User: An arginine on a target strand, contacted by both antibody chains, marks this site. The target is the uncharacterized 12.7 kDa protein in the trpE 5' region of Spirochaeta aurantia, and the binder is an antibody Fv.

Target: MATDASYAAFVVDQAGPRLRVRVGRMFGEYALYVDEKVVGFLCDNRTLLKPTDAGREFFENPEIGHPYPGAKDYWVADDVVEEAPRFQDLLRVTAAALPAPKPRKAKTKTPGAQP

Starting design: VH: EVQLVESGGGLVQPGGSLRLSCAASGFTLSRYETNWVRQAPGKGLEWVGEIGAGEDGITTHYAESVKGRFTISRDDSKNSLYLQMNSLKTEDTAVYYCARIELVIKNPGYTKNDDEPWGQGTTVTVSS VL: DIVMTQTPLSLSVTPGQPASISCKSSQSLQLLSNLHMLNWVLQKPGQSPQRLIYEASNRDSGVPDRFSGSGSGTDFTLKISRVEAEDVGVYYCMQNIEPLTFGQGTKLEIK

Here is the predicted structure of the unmutated complex.
Amino acid sequence: MATDASYAAFVVDQAGPRLRVRVGRMFGEYALYVDEKVVGFLCDNRTLLKPTDAGREFFENPEIGHPYPGAKDYWVADDVVEEAPRFQDLLRVTAAALPAPKPRKAKTKTPGAQP
Amino acid sequence: EVQLVESGGGLVQPGGSLRLSCAASGFTLSRYETNWVRQAPGKGLEWVGEIGAGEDGITTHYAESVKGRFTISRDDSKNSLYLQMNSLKTEDTAVYYCARIELVIKNPGYTKNDDEPWGQGTTVTVSS
Amino acid sequence: DIVMTQTPLSLSVTPGQPASISCKSSQSLQLLSNLHMLNWVLQKPGQSPQRLIYEASNRDSGVPDRFSGSGSGTDFTLKISRVEAEDVGVYYCMQNIEPLTFGQGTKLEIK
């Protein structure tokens, strides 16, 4: 079962205006980005976030989900999404714990020259 | 400058096969959703299929009219996209475009939208 | 699939006069109260399509301010306040909430 575009829009809306948040299509579902870092996925109208040490405090007993077969464990964050300020803090700390992304608009002539 | 360039079009008989190429420059193709769109002579634009962003678990989707006959693939080392067309029919006659078109739902933290480049198109004629 | 229906299918306009194109979708393109996923694309003679308007009402960079988009839900309009010779071509509305679909196109000509 795919994720509805209206659910994806709801999740982005819950992320507020301060972080740079978007979704894009991936695997018939959506990838969730903060500052162009993939922080998780939206699958079957559920929000799955990458586990990080900083993000752990937002969950008591996180349900585990997998965005695709063979994927690592992700935390189901549906309850957190419903509380916008809490969700925004979780997104911030999760993105801070992830490495900087490869630029999308970098020229491909010199692969190692990308920031 | 971002650019898409299609090639591989030509004349082919019904039942034949043809492979179209789309070479990207100025951006990393695997970071974007890309579509094939065609335009039959004197007709409007028709979606053919898409390939999703991501280097892991590549996803493709196709229009019902081409499903099972057309296959989209990507070669990241060449920054190129391909459309393999099999069992061609006369109704497949068209100019074929590759276009970087994504569904992006974003919050106000973003202030600028990305370009949506289209290639110049390559012509496929399916005729006896 | 989301069906996109444009009217009229052709326009013949005297330079300097306004033009208006309607696009209706078979399903709502509204995702939020202020988010409508409807784009307008122009294909000039002999050229590839190019986006003019995104999210119903936002002009792309370099698009003259005589072009404006409006609408919500299932009903959308593209207006050109004063048609110029370089505006000739075929205008399409499109959506990509689901697999990408286009309206039939509206051919704009100068008379």

How do they meet?

Model: All structures and outcomes here are a model's predictions, and real binding may differ. Numbering runs sequentially along each chain. That arginine is target R25, paired with heavy E33. CDR-H3 hydrogen-bonds along the backbone of target V21 and V23, CDR-L1 rests on a neighboring helix, and CDR-H1 meets a basic loop around target R104. The starting design is the current lead.

User: What does heavy I105S do?

Model: It ranks far lower, so the lead stays. The isoleucine sits against target A9, V12 and V23, between helix and strand, and its backbone bonds to V23. With serine, no reliable pose emerges. A small polar side chain probably cannot cover this hydrophobic patch.

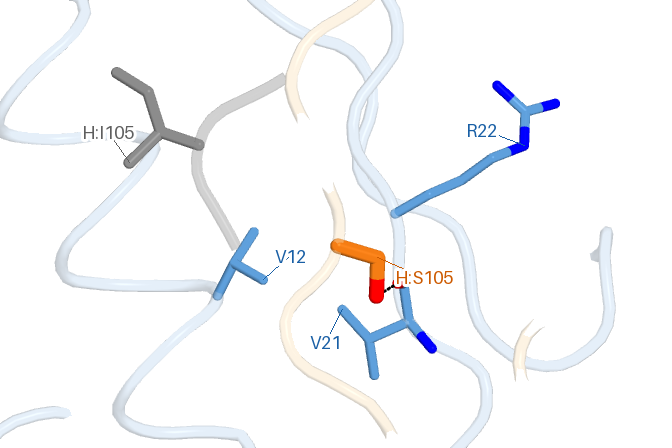
Heavy I105S near target V12, V21 and R22, with the old binder overlaid on the new pose, the old side chain gray, the new one orange and target residues blue. In every panel, a dashed line is a polar contact in that particular model; only those that persist from model to model count as bonds in the text.

User: And heavy Y32Q, in CDR-H1?

Model: It probably ranks worse and is not kept. Tyrosine lies against target R104, whereas glutamine only grazes target R104 and K107 in a shifted pose. The flat ring may offer arginine a better surface.

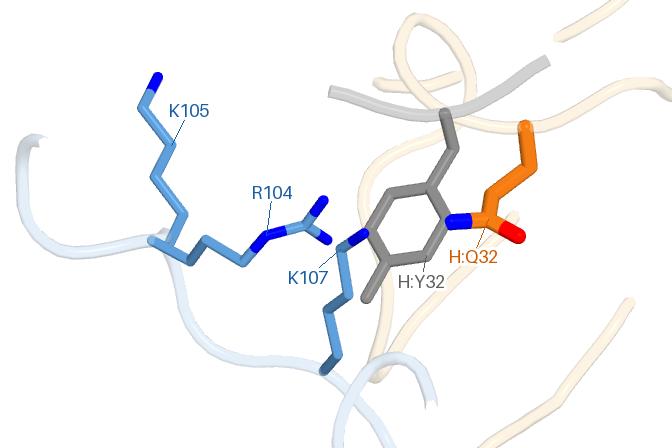
Heavy Y32Q with target R104, K105 and K107.

User: What about heavy E102Q, in CDR-H3?

Model: The ranking barely moves, and glutamate stays. Neutral glutamine gives up the salt bridge to target R104. The pose shifts, and new hydrogen bonds from heavy T28 to the backbone of target K105 and A106 may compensate.

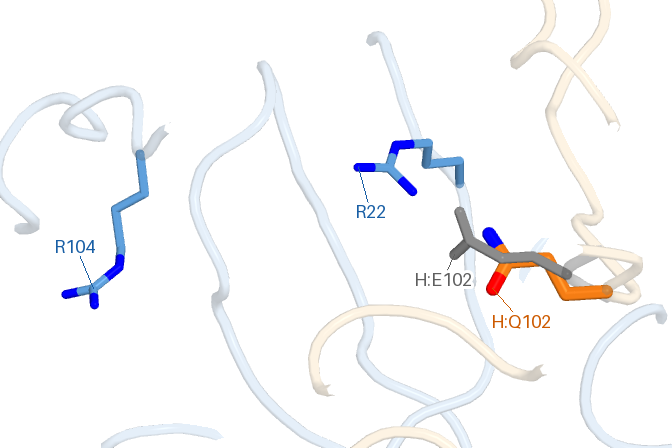
Heavy E102Q with target R22 and R104.

User: How do heavy F27R and G109L fare together?

Model: The calculation strongly disfavors the pair, and both are dropped. In CDR-H1, phenylalanine brushes target R104 through A106, but arginine holds no steady contact, perhaps repelled by that basic loop. In CDR-H3, leucine presses against target P17 through R20, a stretch glycine hardly reaches. The pose moves, and heavy E33 loses its salt bridge to target R25. Neither substitution can be blamed alone.

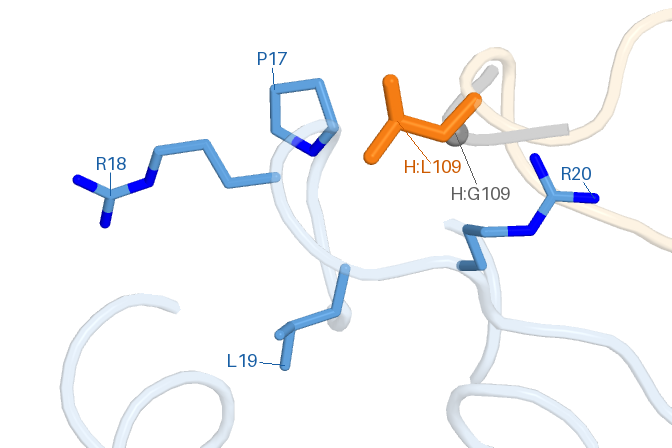
Heavy G109L with target P17, R18, L19 and R20.

User: And heavy G109E?

Model: It ranks level with the current lead, which stays. Glutamate only skims target P17 and forms no salt bridge with the nearby arginines, so its charge apparently adds little.

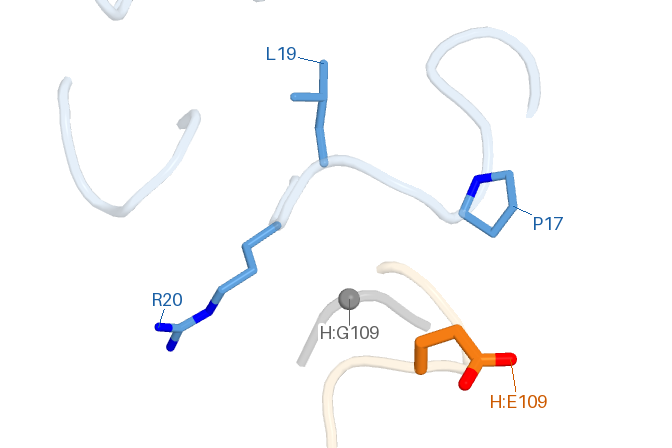
Heavy G109E with target P17, L19 and R20.

User: What happens with heavy G52E, in CDR-H2?

Model: This variant is predicted to bind far better and becomes the current lead. Glycine has no lasting contact. Glutamate lies along target R25 and M26 and hydrogen-bonds to the backbone of target M26, F27 and G28. A carboxylate can accept bonds from several backbone NH groups at once, which likely anchors this loop.

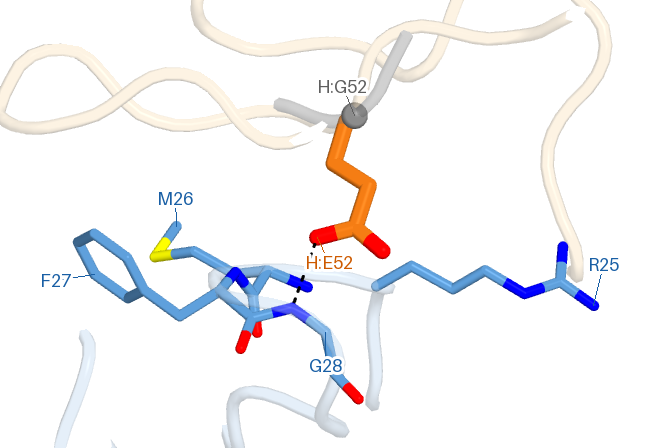
Heavy G52E with target R25, M26, F27 and G28.

User: What about heavy D114E, in CDR-H3?

Model: It ranks about the same, so aspartate remains. Aspartate forms salt bridges with target R104 and K105, and the longer glutamate only with R104. Extra reach seems to bring no advantage.

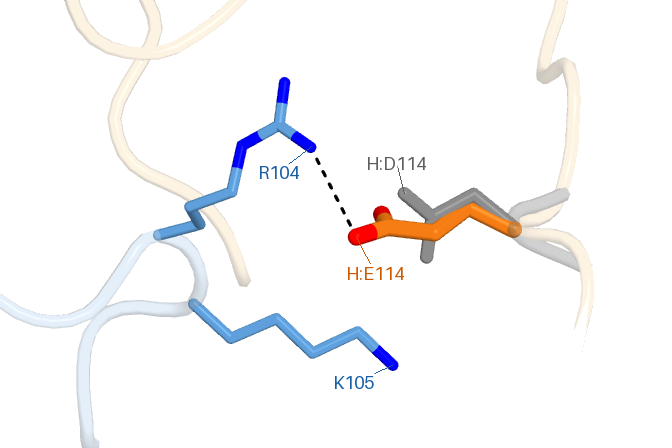
Heavy D114E with target R104 and K105.

User: And heavy N107T, in the same loop?

Model: It ranks slightly higher and is carried forward. Threonine keeps asparagine's hydrogen bonds to the backbone of target L19 and V21 but loses the one to target G16. Some heavy-chain contacts with target R104 also disappear, so the contacts do not explain the small gain.

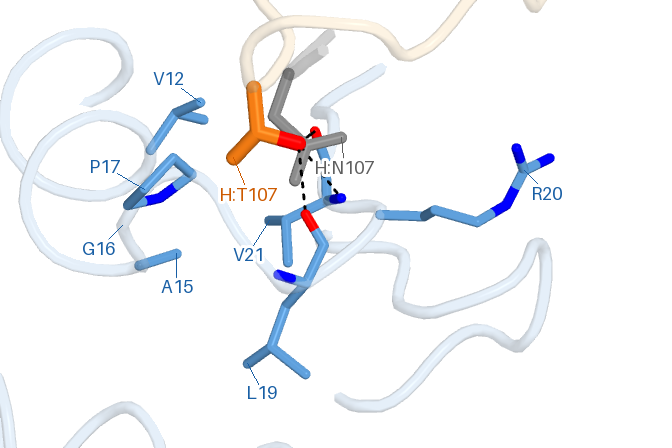
Heavy N107T with target G16, L19 and V21.

User: What does heavy R31K do in CDR-H1?

Model: The calculation has no clear preference, and arginine stays. It hydrogen-bonds to the backbone of target K102, while lysine just brushes target R22, K102 and R104. That bond appears dispensable.

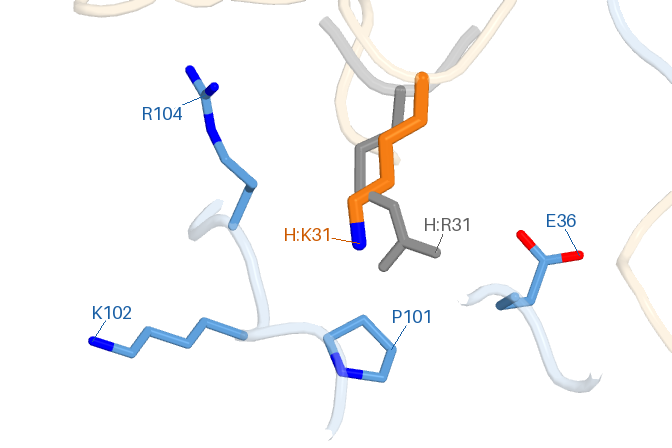
Heavy R31K with target E36, K102 and R104.

User: And heavy K106R, in CDR-H3?

Model: It is predicted to bind worse and is set aside. Both side chains rest against target R22, so the local contacts give no clear reason. The bulkier charged group may sit less comfortably beside another arginine.

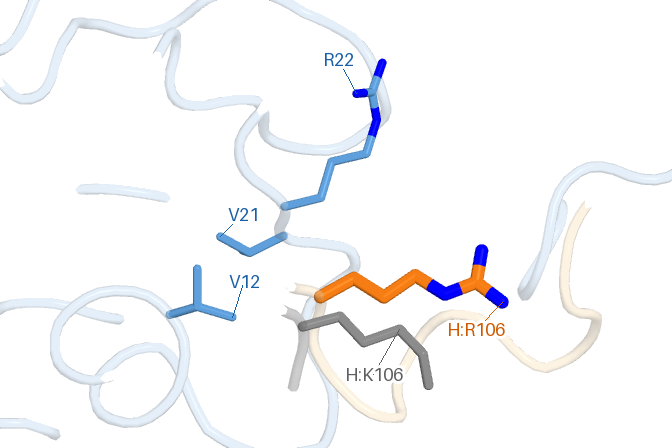
Heavy K106R with target V12, V21 and R22.

User: How about heavy L103F with G109A, both in CDR-H3?

Model: The pair ranks higher and joins the current lead. In a shifted pose, phenylalanine keeps leucine's contacts with target R25 and Y30 and also reaches target A5. Glycine has no steady contact, but alanine fits against target R18, L19 and R20 and makes a backbone bond with target P17. Either substitution, or both, could supply the gain.

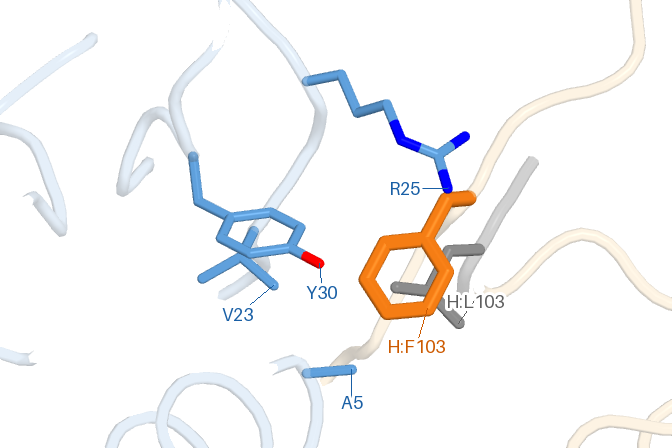
Heavy L103F with target A5, V23, R25 and Y30.

User: What about heavy A53P, in CDR-H2?

Model: The rank is essentially unchanged, so alanine stays. It lightly touches target R25, M26 and Y33, while proline sits more firmly against R25, evidently to little effect.

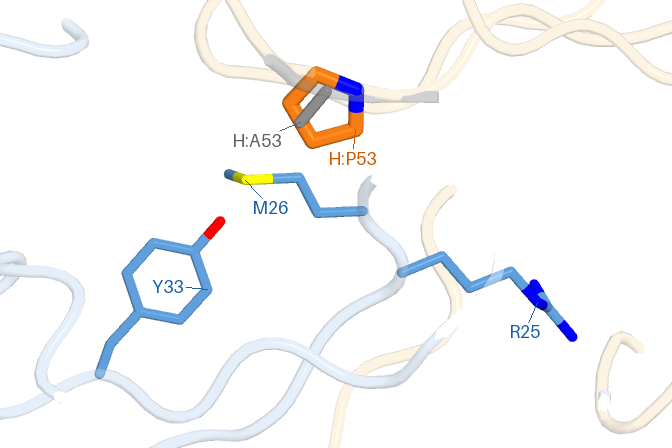
Heavy A53P with target R25, M26 and Y33.

User: And heavy G57M with V104L?

Model: This variant ranks slightly lower and is not kept. In CDR-H2, methionine leans on target F27, which glycine only grazes, but heavy T59 loses its contact there. In CDR-H3, leucine meets target R22 as valine does, while heavy I105 loses target A8. The added bulk may displace neighbors, though the two effects cannot be separated.

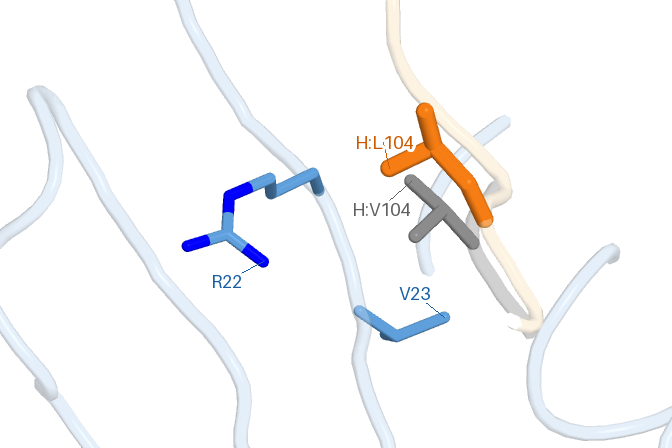
Heavy V104L with target R22 and V23.

User: How does heavy R31K fare on the current lead?

Model: Again it ranks about the same, and arginine stays. Lysine keeps the contacts with target R104 but loses the salt bridge to target E36 and the bonds to the E36 and K102 backbone. It also avoids the like charge of target R22, which may offset those losses.

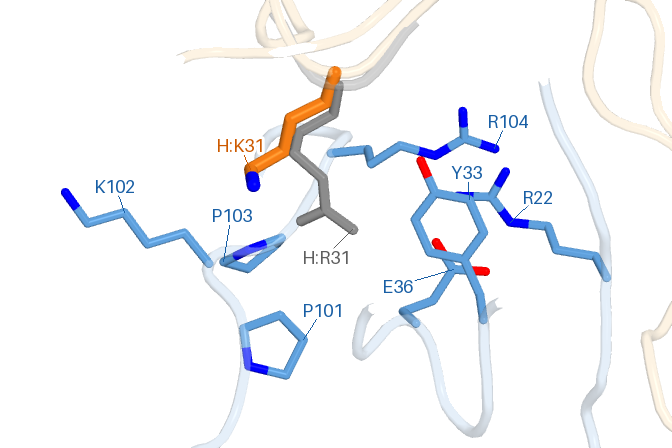
Heavy R31K with target R22, E36, K102 and R104.

User: What about heavy T107S?

Model: It roughly ties, leaving threonine in place. Serine makes the same bonds to target L19 and V21, suggesting that threonine's methyl group contributes little.

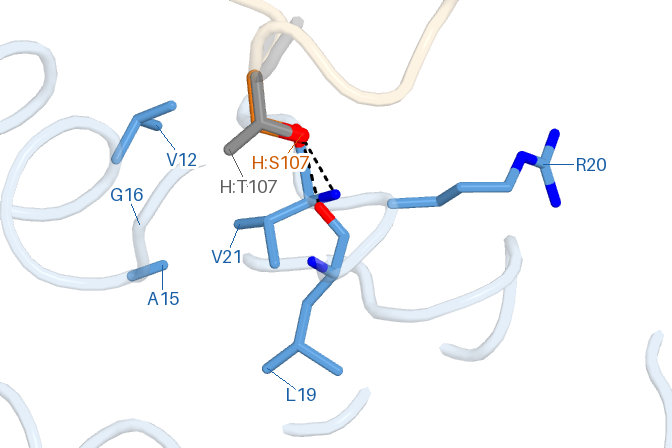
Heavy T107S with target L19, R20 and V21.

User: And heavy D114E in this background?

Model: Predicted binding is again similar, so aspartate remains. Of its salt bridges to target R104 and K105, glutamate now keeps the one to K105. The exact pairing seems unimportant.

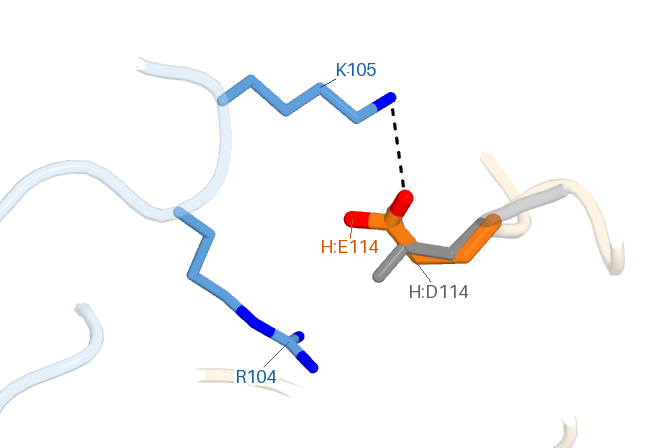
Heavy D114E with target R104 and K105.

User: What does heavy R100D do in CDR-H3?

Model: It is disfavored by the calculation and dropped. Arginine sits near the like charge of target K105, while aspartate makes a backbone hydrogen bond to target K107 but no salt bridge. Heavy T28 and R31 also change bonding partners. The arginine may help position the antibody's loops, outweighing any repulsion.

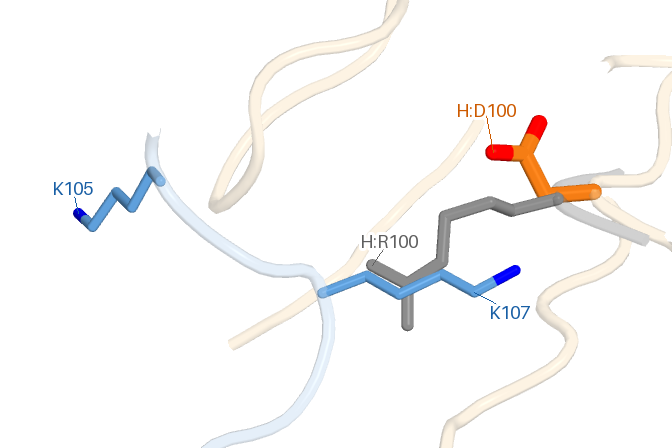
Heavy R100D with target K105 and K107.

User: Which design comes out best overall?

Model: The one carrying heavy G52E, L103F, N107T and G109A, with the light chain unchanged. It ranks far higher than the start, and its interface is confidently predicted.

Final design: VH: EVQLVESGGGLVQPGGSLRLSCAASGFTLSRYETNWVRQAPGKGLEWVGEIEAGEDGITTHYAESVKGRFTISRDDSKNSLYLQMNSLKTEDTAVYYCARIEFVIKTPAYTKNDDEPWGQGTTVTVSS VL: DIVMTQTPLSLSVTPGQPASISCKSSQSLQLLSNLHMLNWVLQKPGQSPQRLIYEASNRDSGVPDRFSGSGSGTDFTLKISRVEAEDVGVYYCMQNIEPLTFGQGTKLEIK

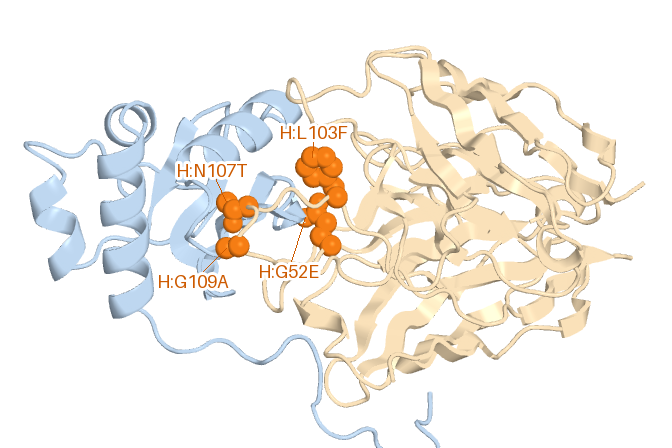
The final complex, with the target pale blue, the binder pale orange and side chains that differ from the start as orange spheres.

User: So what does this target want from a binder?

Model: The predictions most clearly favor a hydrophobic isoleucine at heavy 105, between the target's helix and strand, and a glutamate at heavy 52, bonding to the backbone of target M26 through G28. They slightly favor a small hydroxyl side chain at heavy 107, and they favor phenylalanine at heavy 103 with alanine at heavy 109 as a pair. Heavy K106, R100 and probably Y32 are best retained, while individual salt bridges to the target's basic loop seem replaceable.

They disfavor serine at heavy 105, arginine at heavy 106, aspartate at heavy 100, heavy F27R combined with G109L and, mildly, heavy G57M with V104L. Overall, they favor hydrophobic fit and hydrogen bonds to the target's backbone over simply adding negative charge against this basic surface.